The target is a MarR family transcriptional regulator from Sinobaca, a DNA-binding protein. The site is mostly helical, with aliphatic and aromatic side chains scattered among polar ones, and the binder is a three-helix miniprotein of 76 residues.

Target sequence: MNSQPADIYRVIEITERIHNTIISDFPMPDLPLNQRQVSILWFVFHHQKSSINDVARHFYISKSTASQAVSHLEKEQFLERTVNPENRREVILQLLERGRYWKAQFKEAERQLHEKYFSKIPQKDVDKMQEALENIQAIVEKEKSKN

Starting binder: MSFFDSEDDDDRRWEAFFDLAFRTYEYYQYAKENAGDDGDKVFKAKIIWVLGFFAGIIVMVTGNFEVAEIVYKIIQ

This is the structural model for those sequences.
């Protein structure tokens, strides 16, 4: 009986299926936003006093592109630009009532996702995943030291 | 109710998970849109995303944020 060895393309395929399953548990299709705008909104949910520059750096996009996405989020009443009360030279993003409502919805979805999937992963399997990742790190660092 | 040590810990784990799994996914999407016929660049971005995704799961389950450093070092 022949077994096929795991390969990277199979791992990628499995990861894509898991990723899509996780996304489907979030209420993203119910928002009048594209995926970039949802990601930025989610970033603001979790990053106090974030700025346009912070968004641009986090997502590897231009300041202009980040500003356009933020302007759409403002138009839809999720958030607004405001002066940082601790530093008047800094403009930060602050959630509005609609943004706070959706933060609560995403937080509940996160809780349910953890209960449904992450809490059921045996610790021994997580340990194997971490060992594999650490082995990959060692290989990468060894190869970098040859340059 | 949080499953972790505190509400701050819960938020930190979800932030790390989404940073590792979704920020790398956004980079992969960027590479797809801007690589033209450079399939190696797109493939490398997929690998980084896979590593970030599983590192994020580890952080989520264990609270070991040092695992995130593995992905960040590979990215740079």
């Amino acid at each position: 009986m022949n077994s096929q060895p795991a390969d990277i393309y199979r791992v990628i395929e499995i990861t894509e299926r898991i990723h899509n399953t996780i996304i489907s548990d979030f209420p993203m299709p119910d928002l009048p936003l594209n995926q970039r705008q949802v990601s930025i909104l989610w970033f603001v949910f979790h990053h106090q006093k974030s700025s346009i520059n912070d968004v641009a750096r986090h997502f590897y996009i231009s300041k202009s592109t980040a500003s356009q996405a933020v302007s759409h989020l403002e138009k839809e009443q999720f958030l607004e630009r405001t002066v940082n009360p601790e530093n008047r030279r800094e403009v930060i993003l602050q959630l509005l009532e609609r943004g706070r409502y959706w933060k609560a919805q995403f937080k509940e979805a996160e809780r349910q996702l953890h209960e449904k999937y992450f809490s059921k992963i045996p610790q021994k399997d997580v340990d194997k995943m971490q060992e594999a990742l650490e082995n990959i790190q060692a290989i990468v660092e060894k190869e970098k030291s040859k340059n | 109710m949080s499953f972790f040590d505190s509400e701050d810990d819960d938020d930190r784990r979800w932030e790390a998970f989404f940073d590792l799994a979704f920020r790398t996914y956004e980079y992969y999407q960027y590479a797809k849109e801007n690589a033209g016929d450079d399939g190696d660049k797109v493939f490398k971005a997929k690998i980084i995303w896979v590593l970030g995704f599983f590192a994020g799961i580890i952080v989520m389950v264990t609270g070991n944020f040092e695992v995130a450093e593995i992905v960040y070092k590979i990215i740079q």

All structures and changes in binding here come from a prediction model, with nothing measured at the bench. Each mutant is compared with the parent sequence, the best design so far, and edits are always to the binder.

## Positions 62 and 70

What happens with Thr62 to Phe and Ile70 to Leu? Thr62, in helix 2, grazes the target's Gln123 and Val126, while Ile70, in helix 3, rests on its Leu133 and Gln137.

The mutant ranks far worse. Phe62 makes fuller contact, but Leu70 loses Leu133, and the binder's Lys73 loses a backbone hydrogen bond with target Lys144. Helix 3 may be less well seated, through either edit.

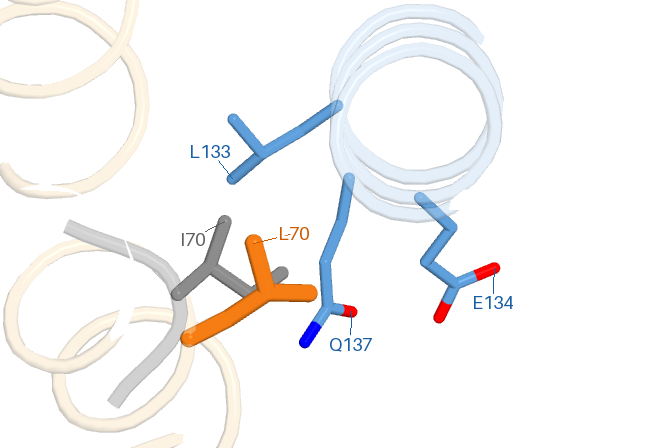
Ile70 to Leu near target Leu133, Glu134 and Gln137, with the old side chain gray, the new one orange and target residues blue. Here and below, any dashes link polar atoms that lie close in one sampled model; the description keeps to bonds found in a majority of the models.

## Positions 22 and 51

How do Phe22 to Leu and Leu51 to Phe fare? Phe22, in helix 1, touches the target's Ile23, and Leu51, in helix 2, its Leu133.

Together they are expected to hurt. Leu22 shifts to target Ser39 and Trp42, Phe51 adds Ile136, and the binder's Arg23 leaves target Tyr60. Leucine may be a poor substitute for the flat ring, though the edits can't be separated.

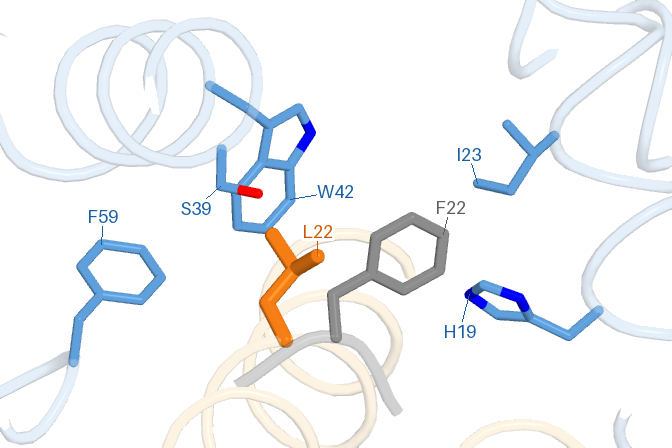
Phe22 to Leu among target His19, Ile23, Ser39, Trp42 and Phe59.

## Positions 10, 47 and 75

What about Asp10 to Gln, Ile47 to Lys and Ile75 to Val? Only Ile47, in helix 2, has lasting contacts, with the target's Ile8 and Ile12.

The ranking hardly moves. Lys47 only brushes Ile8 and Val75 stays clear, while Gln10 hydrogen-bonds to the target's Lys107 backbone and touches its Arg111. Polar gains may offset lost hydrophobic packing.

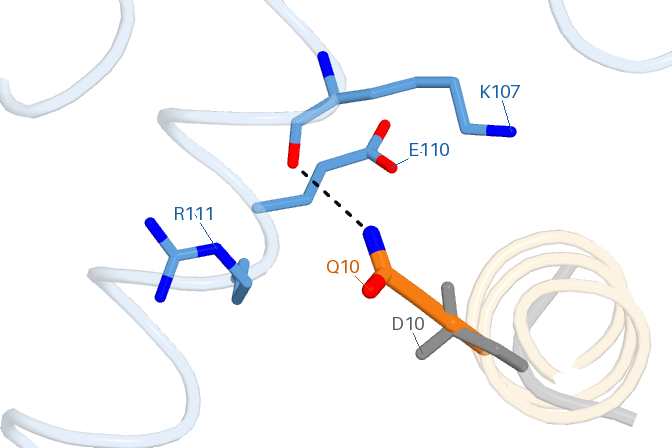
Asp10 to Gln beside target Lys107, Glu110 and Arg111.

## Positions 1 and 22

Do Met1 to Phe and Phe22 to Tyr change the picture? Met1, at the binder's tip, has no regular partner, and Phe22 lies against the target's Ile23.

This mutant underperforms in silico. Phe1 finds no partner either, and Tyr22 trades Ile23 for target Trp42. Suspicion falls on position 22, where a hydroxyl may be awkward to accommodate among nonpolar neighbors.

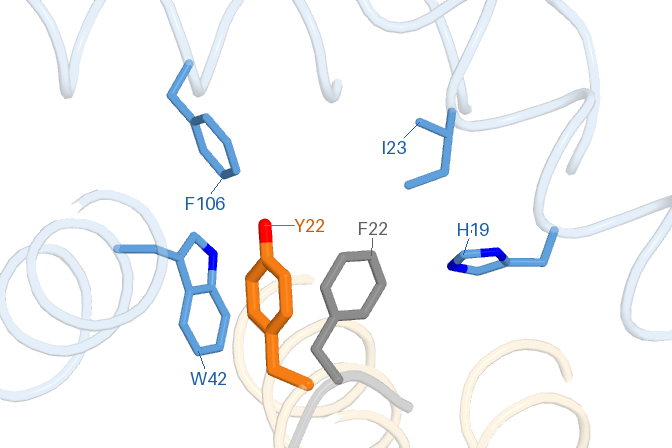
Phe22 to Tyr with target His19, Ile23, Trp42 and Phe106.

## Positions 1, 26 and 47

What follows from Met1 to Thr, Glu26 to Lys and Ile47 to Leu? Met1 is free, Glu26 in helix 1 hydrogen-bonds to the target's Ser39, and Ile47 covers its Ile8 and Ile12.

By the model, the result is less likely to bind. Thr1 stays free and Leu47 keeps both isoleucines, but Lys26 gives up the hydrogen bond and merely skims target Gln35. The charge reversal, close to the target's Arg36, is a plausible cause.

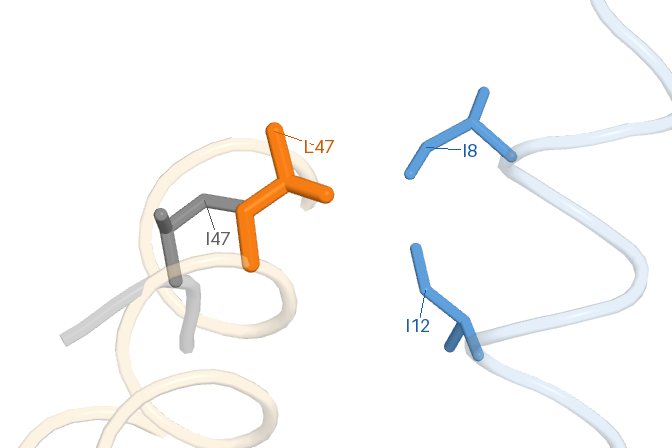
Ile47 to Leu against target Ile8 and Ile12.

## Positions 25, 58 and 62

How does the binder take Tyr25 to His, Ile58 to Thr and Thr62 to Ala? Tyr25, in helix 1, leans on the target's His19. In helix 2, Ile58 meets its Val126, Met129 and Gln130, and Thr62 grazes Gln123 and Val126.

It ranks about the same. His25 retains His19, Thr58 keeps only Val126, and Ala62 brushes that same valine. Ile58's broader contact seems dispensable.

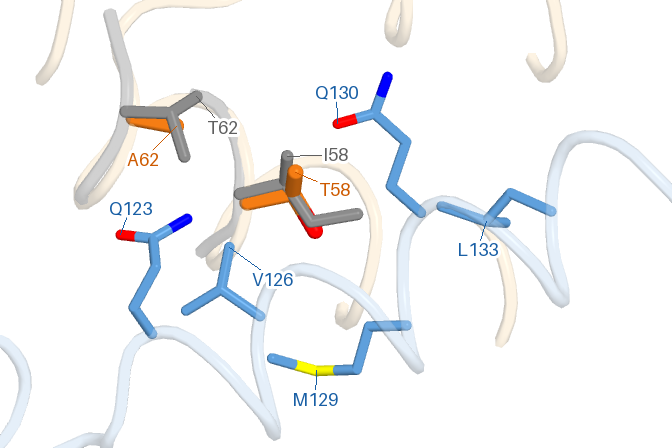
Ile58 to Thr and Thr62 to Ala facing target Gln123, Val126, Met129, Gln130 and Leu133.

## Positions 14 and 15

What do Trp14 to Tyr and Glu15 to Ala do in helix 1? Trp14 lies against the target's Glu110, Leu113 and Phe118, while Glu15 just reaches its Trp42 and His47.

Predicted binding is essentially unchanged. Tyr14 touches target Glu110, Arg111 and His114, hydrogen-bonding to the histidine, and Ala15 remains peripheral. The new bond may compensate for leaving Leu113 and Phe118.

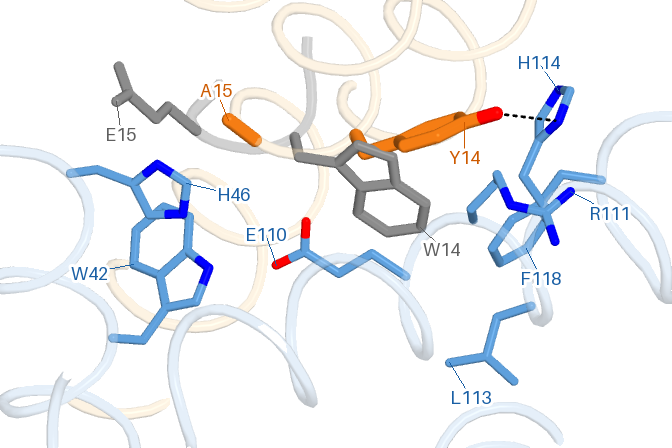
Trp14 to Tyr and Glu15 to Ala near target Trp42, His46, Glu110, Arg111, Leu113, His114 and Phe118.

## Positions 3, 11 and 57

Where do Phe3 to Asn, Asp11 to Gln and Ile57 to Gln lead? Phe3 sits in a loop without a lasting partner, Asp11 in helix 1 forms a salt bridge with target Lys107, and Ile57 in helix 2 contacts target Met129.

They are expected to hurt badly. Asn3 remains unengaged, Gln11 moves to target His46, and Gln57 to target Phe118. Losing the charge pair could be costly, as could placing an amide on a greasy surface.

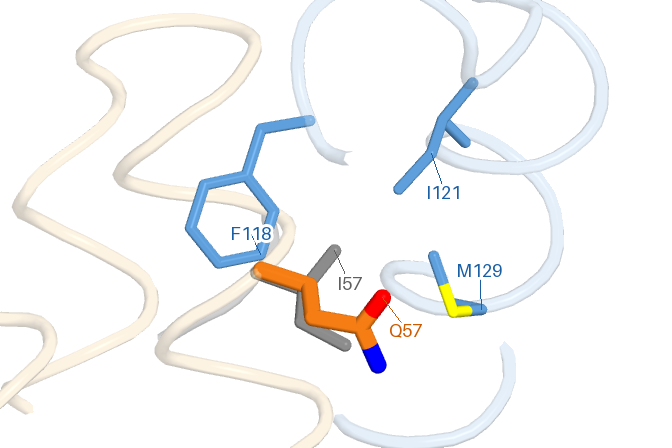
Ile57 to Gln near target Phe118, Ile121 and Met129.

## Positions 25 and 58

What comes of Tyr25 to Asp and Ile58 to Ala? The tyrosine contacts the target's His19, and the isoleucine its Val126, Met129 and Gln130.

The mutant holds level with the parent sequence. Asp25 only skims target Gln35, and Ala58 skims Val126. Neither original side chain looks essential, though new contacts from the binder's Phe22 to target Ser39 and Trp42 may cushion the loss.

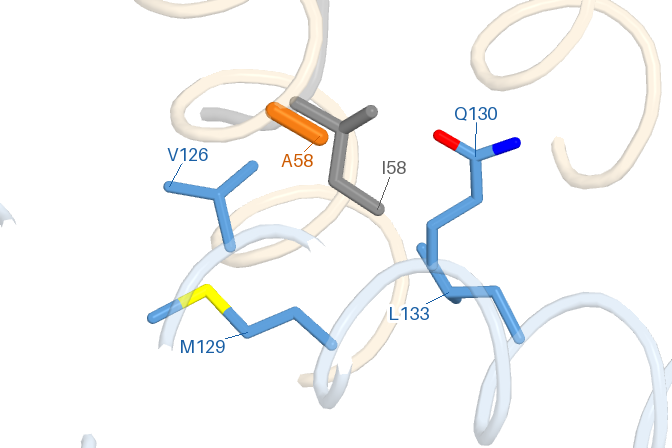
Ile58 to Ala opposite target Val126, Met129, Gln130 and Leu133.

## Positions 50 and 67

What is the effect of Val50 to Ser and Val67 to Asn? Val50, in helix 2, nestles against the target's Ile12 and Thr15, and Val67, in helix 3, against its Gln130.

The design becomes far less likely to bind, by the model. Ser50 hardly reaches either partner, Asn67 shifts to target Leu133, and the binder's Arg23, Tyr25 and Ile47 all lose contacts. Polar groups probably suit these nonpolar surfaces poorly, though the blame can't be divided.

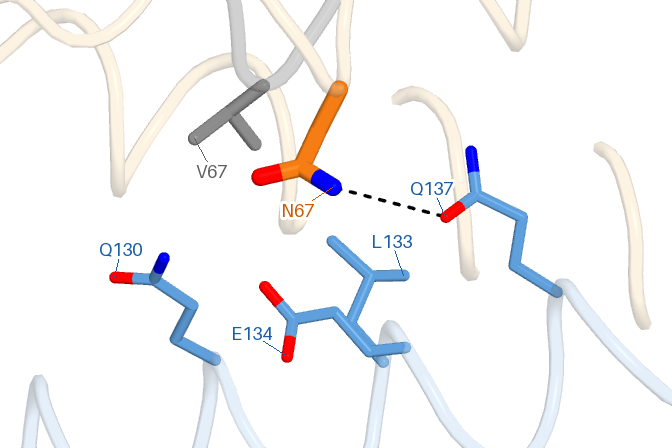
Val67 to Asn near target Gln130, Leu133, Glu134 and Gln137, with the old binder overlaid on the new pose.

## Positions 17 and 25

Does moving a hydroxyl matter, with Phe17 to Tyr and Tyr25 to Phe? These helix 1 rings touch the target's Phe118 and His19, respectively.

The ranking stays about where it was. Each new ring keeps the same partner, suggesting that the hydroxyl matters little at either spot.

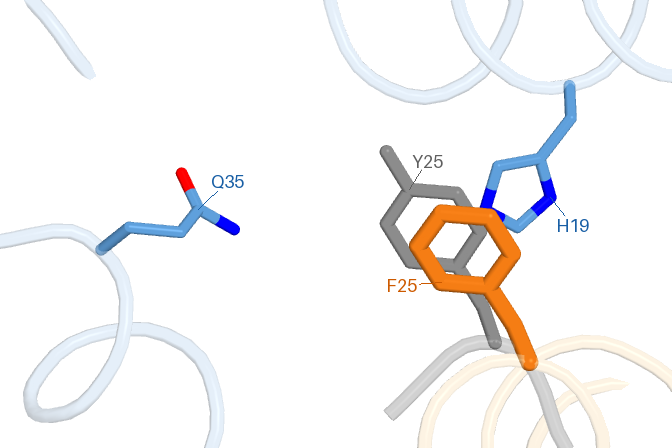
Tyr25 to Phe beside target His19 and Gln35.

## Positions 18 and 54

How about Phe18 to Trp and Phe54 to Val? Phe18, in helix 1, contacts the target's Phe26 and Trp42, and Phe54, in helix 2, its Thr15 and Met129.

This mutant outperforms the parent sequence in silico and replaces it, so both edits carry forward. Trp18 keeps the old partners, adds target Phe106, Glu110 and Leu113, and hydrogen-bonds to Glu110. Val54 retains only Met129. The indole probably fills the aromatic pocket better while offering an NH that phenylalanine lacks, but Val54 may contribute too.

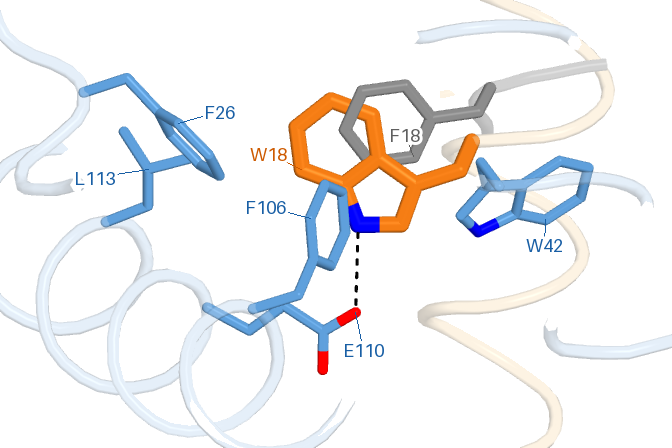
Phe18 to Trp among target Phe26, Trp42, Phe106, Glu110 and Leu113.

## Positions 22, 23 and 47

What do Phe22 to Leu, Arg23 to Phe and Ile47 to Thr bring? In the new parent sequence, Phe22 touches the target's Val38, Ser39, Trp42 and Phe106. Arg23 lies along its His58, Phe59 and Tyr60, hydrogen-bonding to Tyr60 and the His58 backbone, and Ile47 still covers Ile8 and Ile12.

The combination ranks worse. Leu22 disengages, Phe23 only brushes His58, and Thr47 only brushes Ile12. The binder's Trp18 also loses packing with target Phe106 and Glu110, so helix 1 has probably loosened.

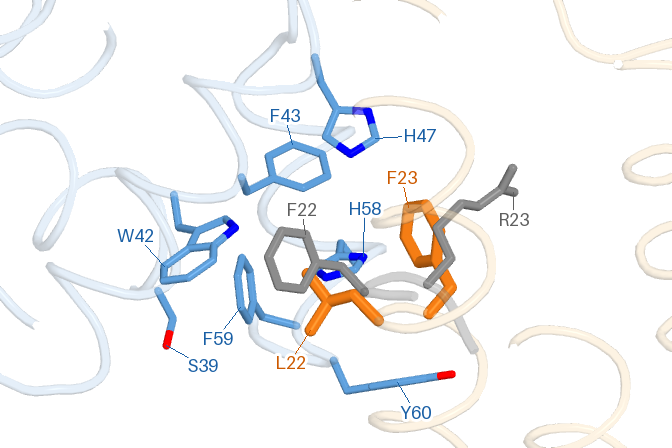
Arg23 to Phe and Phe22 to Leu with target Ser39, Trp42, Phe43, His47, His58, Phe59 and Tyr60.

## Positions 21, 49 and 53

What results from Ala21 to Phe, Trp49 to His and Phe53 to Leu? Ala21, in helix 1, has no regular partner. In helix 2, Trp49 meets the target's Thr15, Glu16 and His19, and Phe53 its Thr15, Ile18 and Ile22.

The set is expected to help, and this mutant becomes the parent sequence. Phe21 reaches target His19, Ile22 and Ile23. His49 keeps Thr15 and His19, now hydrogen-bonding to the latter, and Leu53 keeps Thr15 and Ile18. The binder's Tyr28 also gains a hydrogen bond to target Glu16. The smaller side chains may make room for the new ring, so the edits could work as a unit.

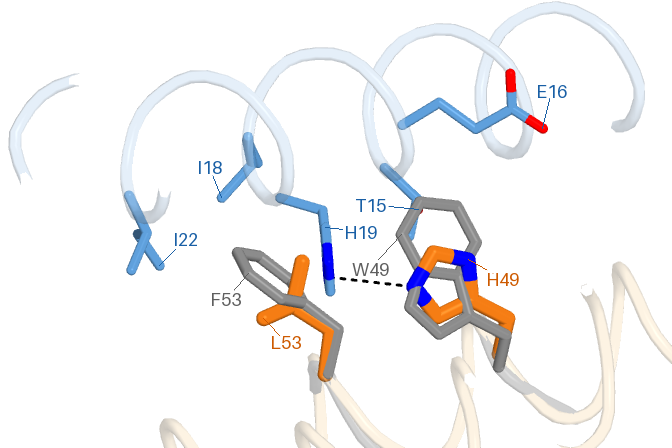
Phe53 to Leu and Trp49 to His along target Thr15, Glu16, Ile18, His19 and Ile22.

## Positions 23, 27 and 53

How do Arg23 to Leu, Tyr27 to Phe and Leu53 to Tyr compare? Arg23 hydrogen-bonds to the target's His58 backbone and Tyr60, Tyr27 rests on that same tyrosine, and Leu53 touches target Thr15 and Ile18.

They underperform by a wide margin in silico. Leu23 touches target Phe59 and Tyr60 but cannot form arginine's hydrogen bonds, while Phe27 keeps Tyr60. Tyr53 swaps Ile18 for target His19, and the binder's His49 loses its packing there. Missing hydrogen bonds and crowding could both contribute.

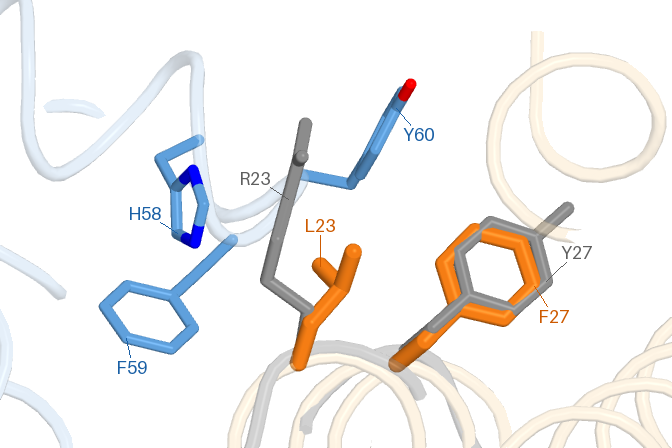
Arg23 to Leu and Tyr27 to Phe beside target His58, Phe59 and Tyr60.

## Positions 3, 58 and 75

What changes with Phe3 to Tyr, Ile58 to Val and Ile75 to Leu? Phe3 now touches the target's His114, Ile58 its Val126, Met129 and Gln130, and Ile75, in helix 3, its Tyr60.

The model sees little difference. Tyr3 moves to target Arg111, Val58 lets go of Val126, and Leu75 stays on Tyr60. These conservative swaps likely preserve enough of the packing.

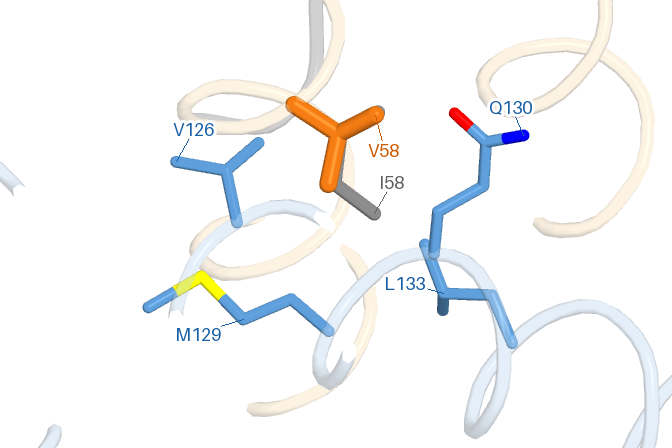
Ile58 to Val facing target Val126, Met129, Gln130 and Leu133.

## Positions 22 and 75

What happens with Phe22 to Ile and Ile75 to Glu? Phe22 sits among the target's Val38, Ser39, Trp42 and Phe106, and Ile75 against its Tyr60.

The mutant ranks worse. Ile22 only grazes target His19 and Ile23, Glu75 loses contact, and the binder's Trp18 loses packing with target Glu110 and Leu113. Phe22 may help seat Trp18, though Glu75 could share the blame.

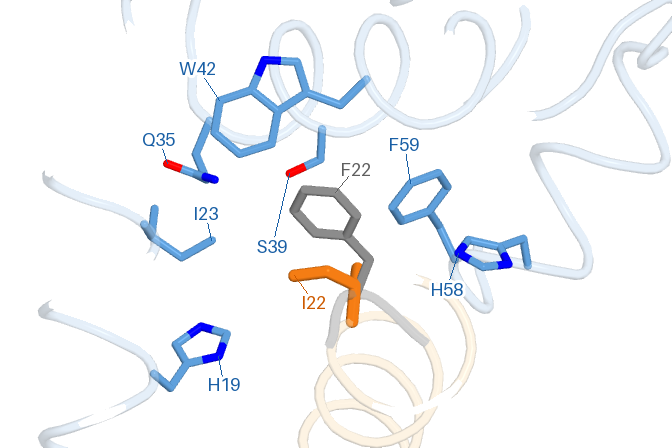
Phe22 to Ile amid target His19, Ile23, Gln35, Ser39, Trp42, His58 and Phe59.

## What the target wants

The best design combines Phe18 to Trp, Ala21 to Phe, Trp49 to His, Phe53 to Leu and Phe54 to Val. It ranks far better than the start, with a confidently predicted interface.

Final binder: MSFFDSEDDDDRRWEAFWDLFFRTYEYYQYAKENAGDDGDKVFKAKIIHVLGLVAGIIVMVTGNFEVAEIVYKIIQ

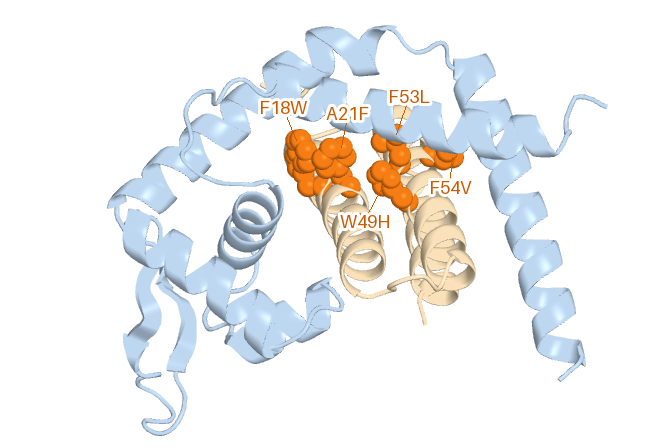
The final complex, with the target pale blue, the binder pale orange and side chains that differ from the start as orange spheres.

On helix 1, the predictions favor an aromatic core: Trp18 in the target pocket bounded by Phe26, Trp42, Phe106 and Glu110, Phe21 against target Ile22 and Ile23, and Phe22 beside target Trp42. Around it, they favor keeping polar partners: Asp11 for target Lys107, Arg23 for target His58 and Tyr60, and Glu26 for target Arg36 and Ser39.

On helix 2, they favor His49 hydrogen-bonding to target His19, with modest hydrophobic side chains at 50, 53, 54 and 57 facing the target's stretch from Val11 to Ile18 and its Met129. On helix 3, Val67 and Ile70 cover target Leu133. Binder positions 25 and 58 tolerate varied side chains.

Because the edits came in groups, the cautions are inferences. The predictions argue against replacing the binder's Phe22 or Arg23, removing the negative charge at 11 or 26, putting tyrosine at 53, or making 50, 57 or 67 polar.